Designing a minibinder against a SUKH-4 family immunity protein

The target is a SUKH-4 family immunity protein from Streptomyces.

Target sequence: MTAPADFLRDVGIPARPNPWFDLVDGSPEQARTLGEAYDDLRERWTDLPEGAENWLLLDMVPYDDIALDGVTGVVHCLPGDESATYPLNKDLPSFAHFLRLLEEERPNYDFDSELGNIDPERAAARLTERMREIDPAALEVNHSRWHDILEYVAEPEAR

Starting binder sequence: MRPFKDPKKREEFRERIIRKLRLRYRAGEDGEFFFPDRKPIEFFLLPYFTREEVEEIFEEARR

The two are predicted to dock like this:
């Protein structure tokens, strides 16, 4: 399997910082494997499948690690609270597409924008529909970070 | 929703968060970068920490 360096270049990751995931540290040329990033990887996440040490670390958001399995193409989430890991997206293009969708809807849920909150419940509904079209399995994981992100979009008052 | 059973694990999580936040402050061209939308990060930390603790985390990371 070719390293994900070509994926990042070709996928069209948003040019400006993404509030959900920080892919700057996931640059293909500077990316580390999980084994290189952690001396104690399997002590932190005890449920990792064989070969997870070779997964490529894509981002370093404060609350999760996001890693690409170069063999299967699956993008995994390793939760920062060390709960069970899970498949976040079926592949890197699907993951990047979700991020683009969130950016497209940003004026409808981003309370810090000059446009303000227009219709967050409908934005969350549209996002959910589009995400199911692109990678339905991603939303079938009940504890997926995508559900937390959609809750953030839908419920500005919860924050 | 995401409770820690062990206070030691909670403190380790806090320290990991601070280290990761520091990286976001250093991502800019002059070696200093602050991600302007901290609200999503706060939202995901509040099940584990009080608002005061989250503020302390961001302040510590900024140093």
């Amino acid at each position: 399997m070719t390293a994900p360096a070509d994926f990042l270049r070709d996928v069209g990751i948003p040019a400006r910082p993404n509030p959900w995931f920080d892919l700057v540290d996931g640059s293909p040329e500077q990316a580390r494997t999980l084994g290189e990033a952690y001396d104690d990887l399997r002590e932190r996440w005890t449920d990792l499948p064989e070969g997870a040490e070779n997964w490529l670390l894509l981002d370093m958001v404060p609350y999760d690690d996001i890693a690409l399995d170069g063999v299967t193409g699956v993008v995994h989430c390793l939760p920062g609270d060390e709960s069970a890991t899970y498949p976040l997206n079926k592949d890197l293009p699907s993951f990047a597409h979700f991020l683009r969708l969130l950016e497209e809807e940003r004026p409808n849920y981003d309370f810090d924008s000059e446009l303000g909150n227009i219709d967050p419940e409908r934005a969350a509904a549209r996002l959910t529909e589009r995400m199911r079209e692109i990678d339905p399995a991603a939303l079938e994981v009940n504890h997926s970070r995508w559900h937390d992100i959609l809750e953030y979009v839908a419920e500005p008052e919860a924050r | 929703m995401r409770p820690f059973k062990d206070p030691k694990k909670r403190e380790e999580f806090r320290e990991r968060i601070i280290r990761k936040l520091r990286l976001r402050y250093r991502a800019g061209e002059d070696g200093e970068f602050f991600f302007p939308d901290r609200k999503p990060i706060e939202f995901f930390l509040l099940p584990y920490f009080t608002r005061e603790e989250v503020e302390e985390i961001f302040e510590e990371a900024r140093r």

All structures and outcomes described here come from computation, and none has been measured in an experiment.

1. Q: In the binder's first helix, Glu12 lies near the target's like-charged Glu82, and Lys20 rests on Met60 and Pro62. In its second helix, Lys39 pairs with the target's Asp112. Assume E12N, K20R and K39N are introduced. Is binding predicted to drop?

A: No, it is predicted to rise, and this becomes the working design. Arg20 keeps the old packing and adds a salt bridge to the target's Asp65, while Asn12 removes a charge repulsion. These gains probably outweigh the lost bridge to Asp112.

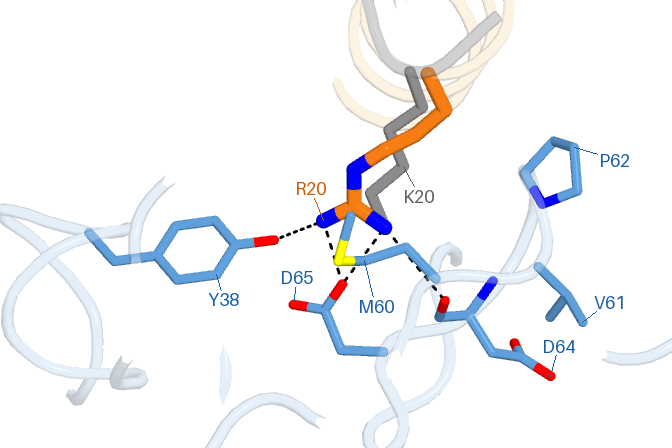
K20R is shown with the old side chain gray, the new one orange and target residues, including Met60, Pro62 and Asp65, blue. In every panel, a dashed line is a polar contact in that particular model; the description keeps to bonds found in a majority of the models.

2. Q: The binder's Lys9 pairs with the target's Glu82, its loop residue Phe34 has no lasting contact, and its second-helix Pro40 touches Pro19, Trp20 and Tyr152. Could K9T, F34S and P40F cost it some grip?

A: No, the modelled grip tightens, and all three replacements stay. The binder shifts, Phe40 reaches the target's Val61 and Pro62 as well, and Thr9 hydrogen-bonds to Glu82. The larger ring plausibly fills this hydrophobic patch better than proline.

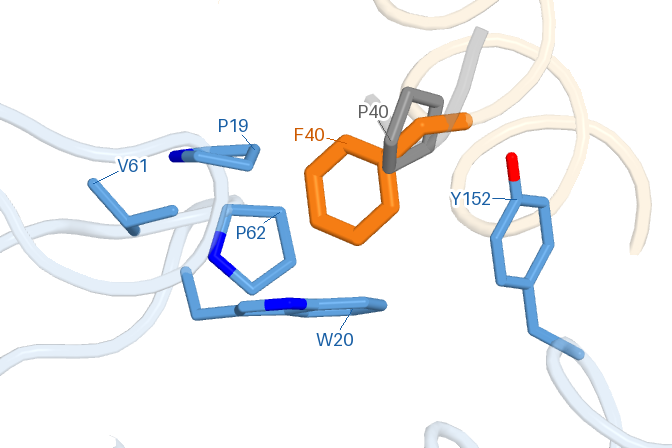
P40F is shown with the target's Pro19, Trp20, Val61, Pro62 and Tyr152.

3. Q: The binder's loop Gly31 has no steady partner. In its second helix, Pro36 touches the target's Asp110 and Asp112, Asp37 grazes Pro19, and Phe44 lies against Tyr63, Arg145, Tyr152 and their neighbors. What do G31D, P36L, D37E and F44I do to the interaction?

A: They tighten the predicted interaction and join the working design. Leu36 settles against the target's Pro19, Trp20, Tyr109, Asp110 and Tyr152, and Glu37 leans on Pro19, while Ile44 covers less than phenylalanine. Burying leucine among those rings is a likely gain, though this round does not isolate it.

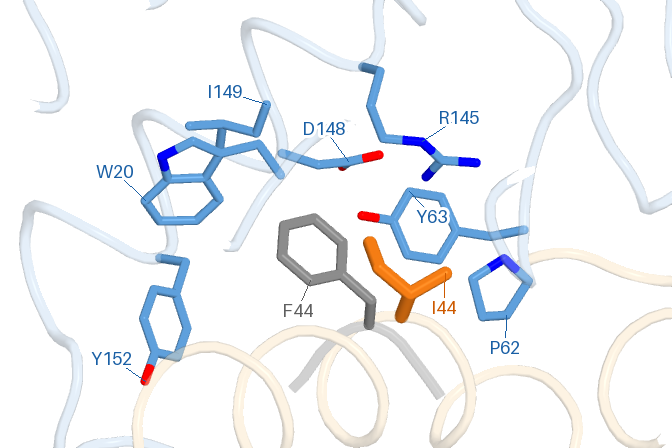
F44I is shown with target residues including Tyr63, Arg145 and Asp148.

4. Q: In the binder's second helix, Phe35 touches the target's Asp112, Leu36 occupies the patch around Trp20, and Ile44 meets Tyr63, Arg145 and Asp148. Assume F35L, L36Q and I44Y are introduced. Is binding predicted to drop?

A: Yes, it is predicted to drop, so the working design stands. Gln36 loses the target's Pro19, Trp20 and Tyr109, and Leu35 moves to Phe111. Tyr44 hydrogen-bonds to Asp64 and Arg145, which apparently cannot repay the lost hydrophobic packing.

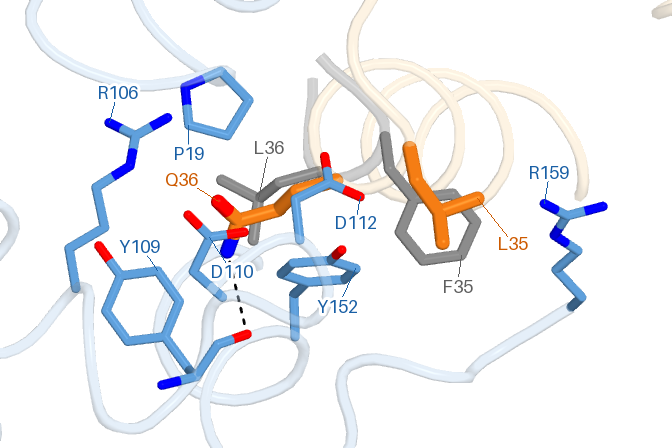
L36Q and F35L are shown with target residues including Pro19, Tyr109 and Asp112.

5. Q: The binder's first-helix Arg16 bridges to the target's Asp65 and hydrogen-bonds to Tyr38 and the backbone of Val61, Pro62 and Asp64. Its Phe35 touches Asp112, and its Asn39 touches Tyr152. Could R16I, F35K and N39Q cost it some grip?

A: Yes, the computed grip loosens, and the replacements are dropped. Lys35 gains a salt bridge to the target's Asp112 and Gln39 a hydrogen bond to Tyr152, but Ile16 only brushes the surface. Losing arginine's polar network is the likely cost.

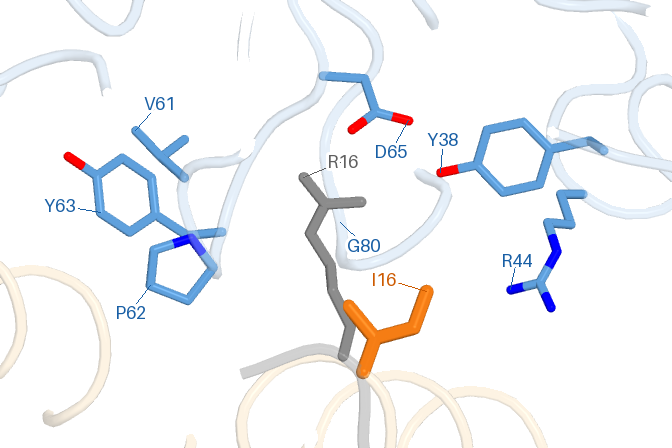
R16I is shown with target residues including Tyr38, Pro62 and Asp65.

6. Q: The binder's Phe35 rests on the target's Asp112, its Phe40 sits among Trp20, Tyr63, Asp148, Ile149 and Tyr152, and its Ile44 meets Tyr63, Arg145 and Asp148. What do F35Y, F40W and I44F do to the interaction?

A: They loosen the predicted interaction and are set aside. Trp40 bonds to the backbone of the target's Pro19 but leaves Tyr63 and Asp148. Phe44 also loses Asp148, and Tyr35 keeps only a backbone bond. The bulkier rings may fit poorly together.

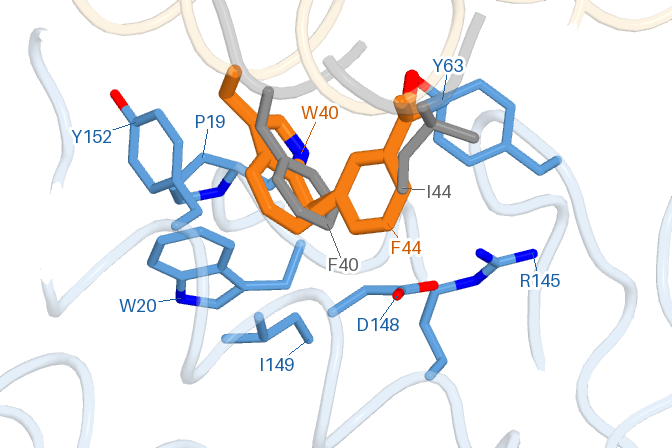
F40W and I44F are shown with target residues including Pro19, Trp20 and Tyr63.

7. Q: The binder's Ile17 touches the target's Pro62, its Ser34 grazes Arg106 and Asp112, its Phe35 rests on Asp112, and its Leu36 fills the Trp20 patch. Assume I17V, S34D, F35K and L36F are introduced. Is binding predicted to drop?

A: No, it is predicted to stay about level, and the working design is unchanged. Phe36 spreads farther across the patch, but Val17 loses contact and Asp34 sits near the target's like-charged Asp112. Gains and losses may cancel.

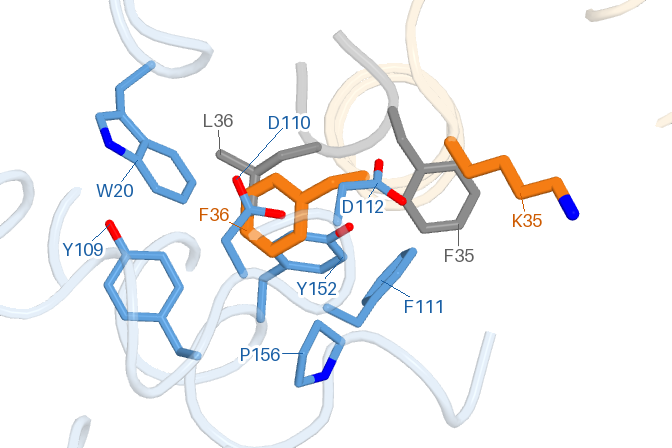
L36F and F35K are shown with target residues including Trp20, Phe111 and Asp112.

8. Q: The binder's first-helix Ile17 leans on the target's Pro62, while its second-helix Phe35 lies against Asp112 and bonds to it through the binder backbone. Could I17S and F35N cost it some grip?

A: No, the predicted grip tightens, and both are kept. Asn35 hydrogen-bonds to the target's Asp112, Ser17 only grazes Pro62, and the binder's Arg20 gains a bond to the backbone of Val61. A small amide plausibly suits the carboxylate better than a phenyl ring, though either replacement could be responsible.

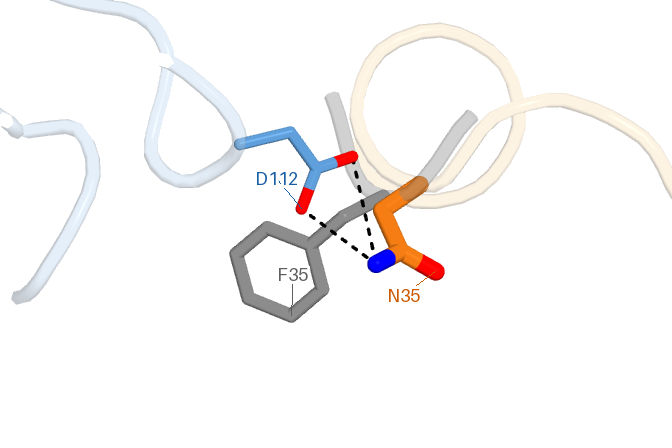
F35N is shown with the target's Asp112.

9. Q: Along the binder's second helix, Leu36 and Phe40 share the target's Trp20 and Tyr152, and Ile41 touches Pro62 and Tyr63. What do L36T, F40K and I41M do to the interaction?

A: They loosen the modelled interaction and are not kept. The binder shifts, with Thr36 bonding to the target's Asp110 and Asp112, Lys40 pairing with Asp110, and Met41 keeping its neighbors. These polar links seem a poor trade for hydrophobic cover of the aromatic patch.

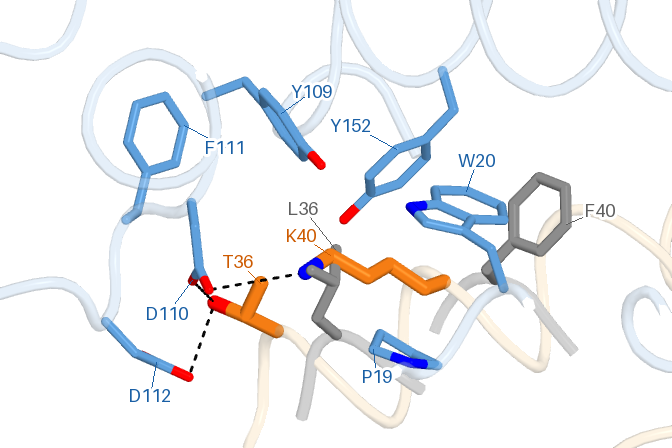
F40K and L36T are shown with target residues including Trp20, Asp110 and Asp112.

10. Q: The binder's Phe13 lies on the target's Tyr63, Gly80 and Asp81, its Arg16 holds the network around Asp65, and its Leu36 fills the Trp20 patch. Assume F13W, R16K and L36G are introduced. Is binding predicted to drop?

A: Yes, it is predicted to drop sharply, and the working design stands. Trp13 keeps the same partners. Lys16 retains the target's Asp65 and Tyr38 but exchanges arginine's backbone partners for Tyr63, and Gly36 has no side chain to bury. The emptied patch and thinner network probably both matter, and glycine may also destabilize the helix.

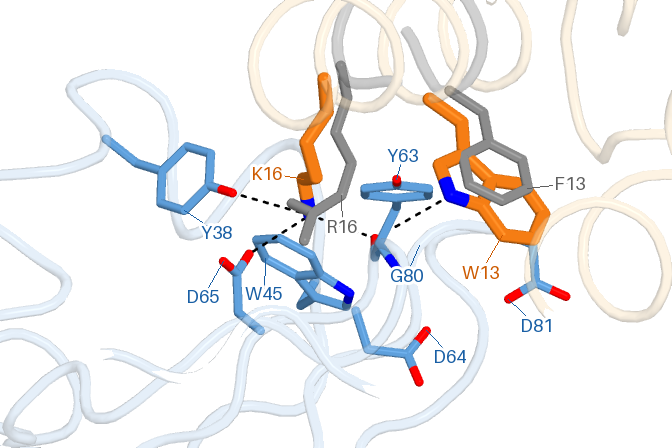
R16K and F13W are shown with target residues including Tyr38, Tyr63 and Asp65.

11. Q: The binder's Arg16 bonds to the target's Tyr38, Asp65 and nearby backbone, its Arg24 grazes Asp22, and its Leu36 covers Pro19, Trp20 and their neighbors. Could R16H, R24K and L36Q cost it some grip?

A: Yes, the predicted grip loosens greatly, and none is kept. Lys24 pairs with the target's Asp22, but His16 hardly reaches the surface and Gln36 leaves Pro19 and Trp20. Histidine seems too short for its site, and glutamine too polar for the patch.

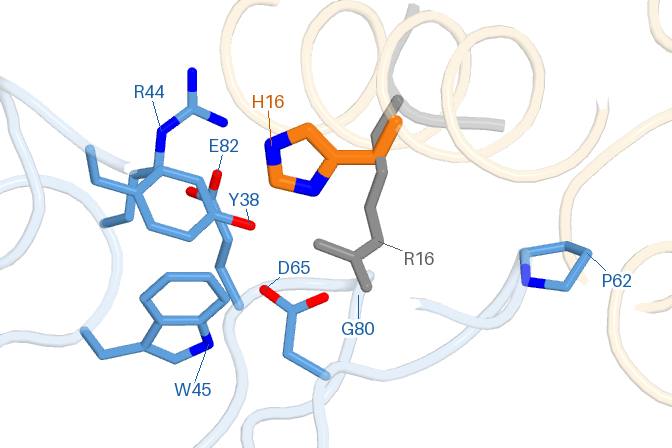
R16H is shown with target residues including Tyr38, Pro62 and Asp65.

12. Q: Arg19 in the binder's first helix, and Glu42 and Pro47 in its second, make no lasting contact with the target. What do R19E, E42R and P47Q do to the interaction?

A: They tighten the computed interaction and enter the working design. Gln47 hydrogen-bonds to the target's Asp148, while Glu19 and Arg42 still have no steady partner. The new bond may help, as may removing a proline from a helix. The contacts do not explain any effect of the charge reversals.

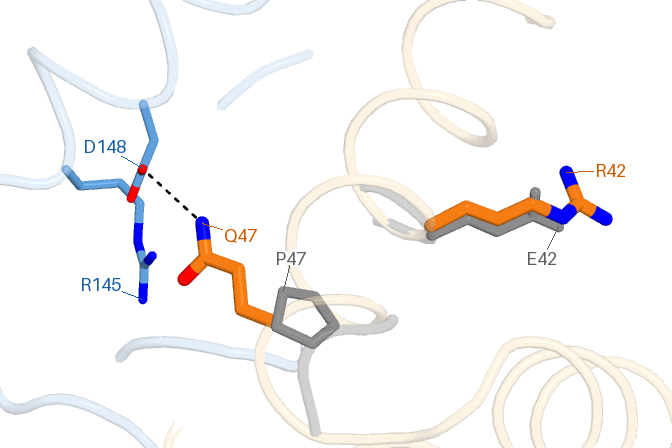
P47Q and E42R are shown with the target's Arg145 and Asp148.

13. Q: In the binder's opening loop, Arg2 pairs with the target's Asp81 but lies near Arg145. Its Gln47 bonds to Asp148, and its Tyr48 rests on Asp81. Assume R2E, Q47F and Y48F are introduced. Is binding predicted to drop?

A: Yes, it is predicted to drop, so these are discarded. Glu2 loses contact and Phe47 merely skims the target's Asp148, while Phe48 stays on Asp81. Giving up polar links to these acidic residues is the likely cause.

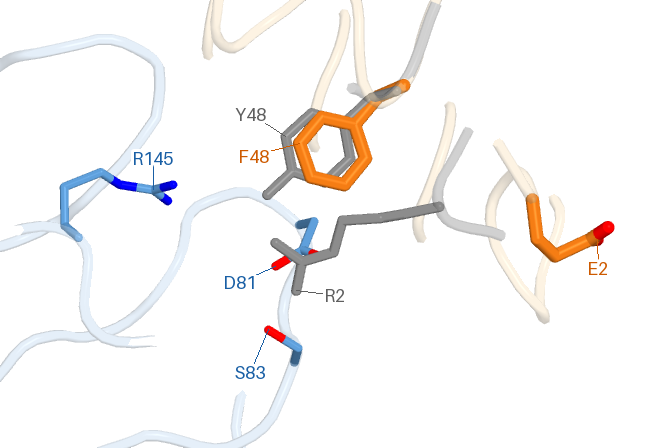
R2E and Y48F are shown with the target's Asp81, Ser83 and Arg145.

14. Q: The binder's loop Phe4 touches the target's Asp81, its Leu36 fills the Trp20 patch, and its second-helix Phe43 covers Asp148, Glu151 and Tyr152. Could F4N, L36A and F43P cost it some grip?

A: Yes, the modelled grip becomes far looser, and the working design stands. Asn4 and Pro43 have no steady contact, and Ala36 reaches only the target's Pro19. The lost packing probably explains much of this, and proline may distort the helix too.

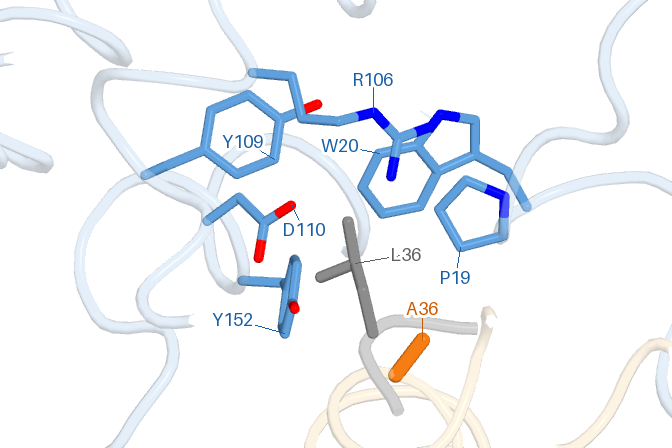
L36A is shown with target residues including Pro19, Trp20 and Tyr109.

15. Q: The binder's loop Asp31 grazes the target's Arg16 and Pro17, its Leu36 occupies the Trp20 patch, and its Phe43 covers Asp148, Glu151 and Tyr152. What do D31M, L36M and F43M do to the interaction?

A: Nothing notable; the predicted interaction holds, and they are not adopted. Met36 keeps all of leucine's partners, Met43 lies on the target's Asp148, Tyr152 and Arg159, and Met31 touches Pro17. A long, flexible hydrophobic chain appears to be an adequate stand-in.

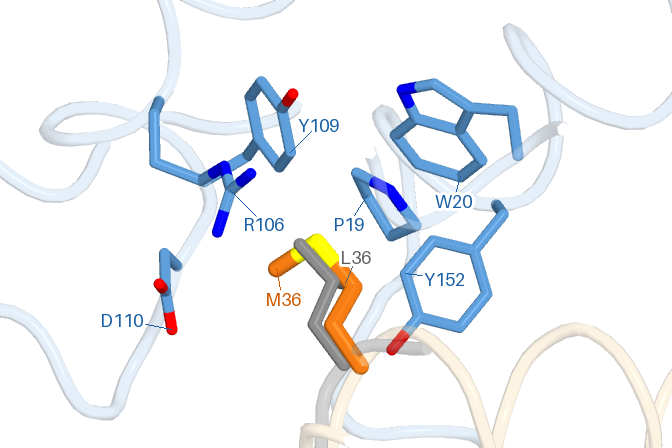
L36M is shown with target residues including Trp20, Tyr109 and Tyr152.

16. Q: The binder's loop Glu32 has no steady partner, while its Leu36 and Phe40 cover the target's surface around Trp20 and Tyr152. Assume E32K, L36A and F40Y are introduced. Is binding predicted to drop?

A: Yes, it is predicted to drop, and nothing is carried forward. Lys32 stays out of contact and Tyr40 keeps most of phenylalanine's partners, but Ala36 only skims the patch. Alanine's short reach is the likeliest explanation.

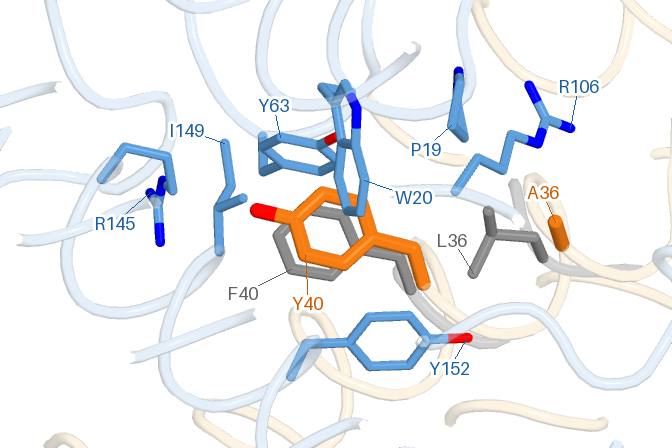
F40Y and L36A are shown with target residues including Trp20, Tyr63 and Tyr152.

17. Q: The binder's Phe13 lies on the target's Tyr63, Gly80 and Asp81, its Glu37 on Pro19, and its Phe43 on Asp148, Glu151 and Tyr152. Could F13I, E37S and F43W cost it some grip?

A: Yes, the predicted grip loosens greatly, and all are dropped. Ile13 loses the target's Tyr63, Ser37 adds a bond to the backbone of Pro19, and Trp43 keeps the same neighbors. Lost aromatic packing at position 13 may contribute, but the contacts do not explain so large a fall.

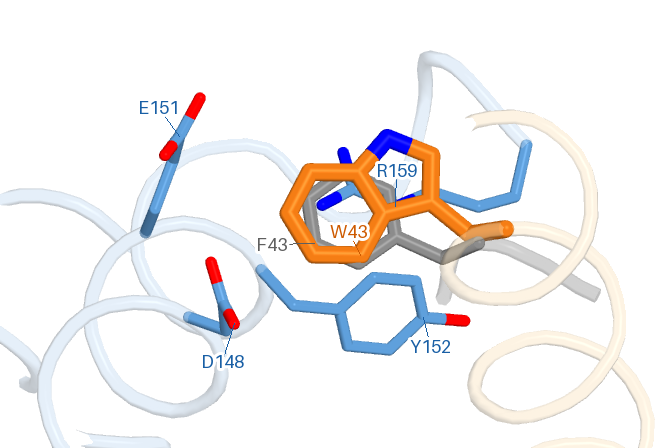
F43W is shown with the target's Asp148, Glu151, Tyr152 and Arg159.

18. Q: The binder's loop Lys5 touches the target's Glu82, its Arg16 and Arg20 both hold Asp65 and nearby backbone, and its Phe43 covers Asp148, Glu151 and Tyr152. What do K5R, R16K, R20K and F43L do to the interaction?

A: They greatly loosen the computed interaction and are not kept. Arg5 gains a salt bridge to the target's Glu82, but Lys16 keeps only Asp65, Lys20 hardly makes contact, and Leu43 retains only Tyr152. Positive charge alone seems unable to replace arginine's branched array of hydrogen-bond donors.

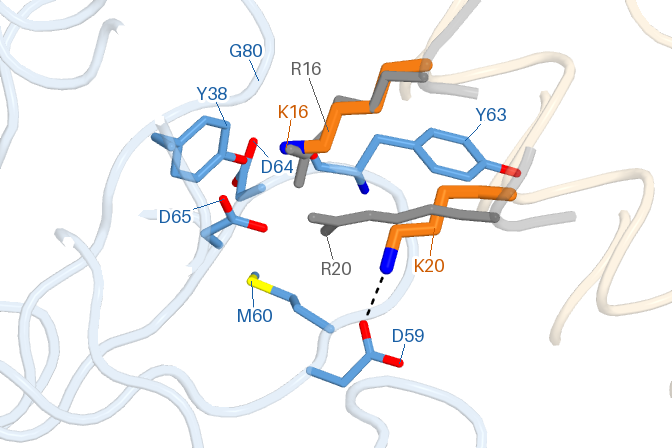
R16K and R20K are shown with target residues including Tyr38, Met60 and Asp65.

The best design overall is the working design from round 12, which carries the replacements of rounds 1, 2, 3, 8 and 12 and is predicted to bind far better than the start.

Final binder sequence: MRPFKDPKTRENFRERSIERLRLRYRAGEDDEFSNLERNFIRFILLQYFTREEVEEIFEEARR

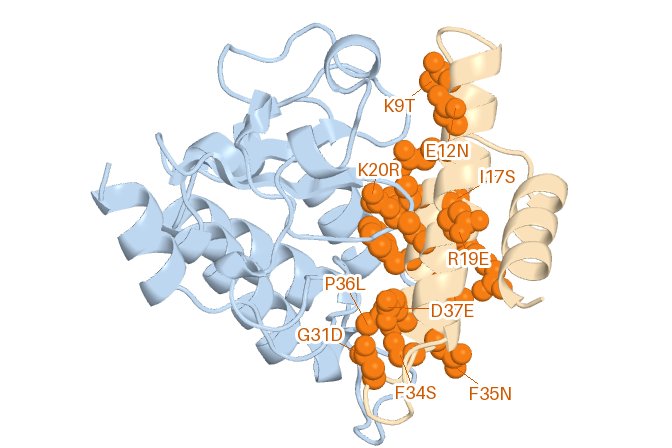
The whole final complex is shown with the target pale blue, the binder pale orange and side chains that differ from the start as orange spheres.

What does this target want from a binder? Because replacements come in groups, the preferences at single positions are inferences. On the binder's first helix, the predictions favor arginine at 16 and 20, to engage the target's Asp65 and the backbone nearby, and an aromatic ring at 13 against the target's Tyr63.

On the second helix, they favor hydrophobic cover for the patch around the target's Trp20 and Tyr152: leucine at 36, where methionine and phenylalanine seem tolerated, phenylalanine at 40, and phenylalanine or perhaps methionine at 43. At the acidic edges they favor polar partners, with the binder's Asn35, Gln47 and Arg2 meeting the target's Asp112, Asp148 and Asp81, respectively.

The predictions disfavor designs with a small or polar residue at 36, lysine or a larger ring at 40, proline, leucine or tryptophan at 43, or a substitute for the arginines at 16 and 20, even lysine. A new hydrogen bond or salt bridge is not expected to make up for losing the central packing or the arginine network.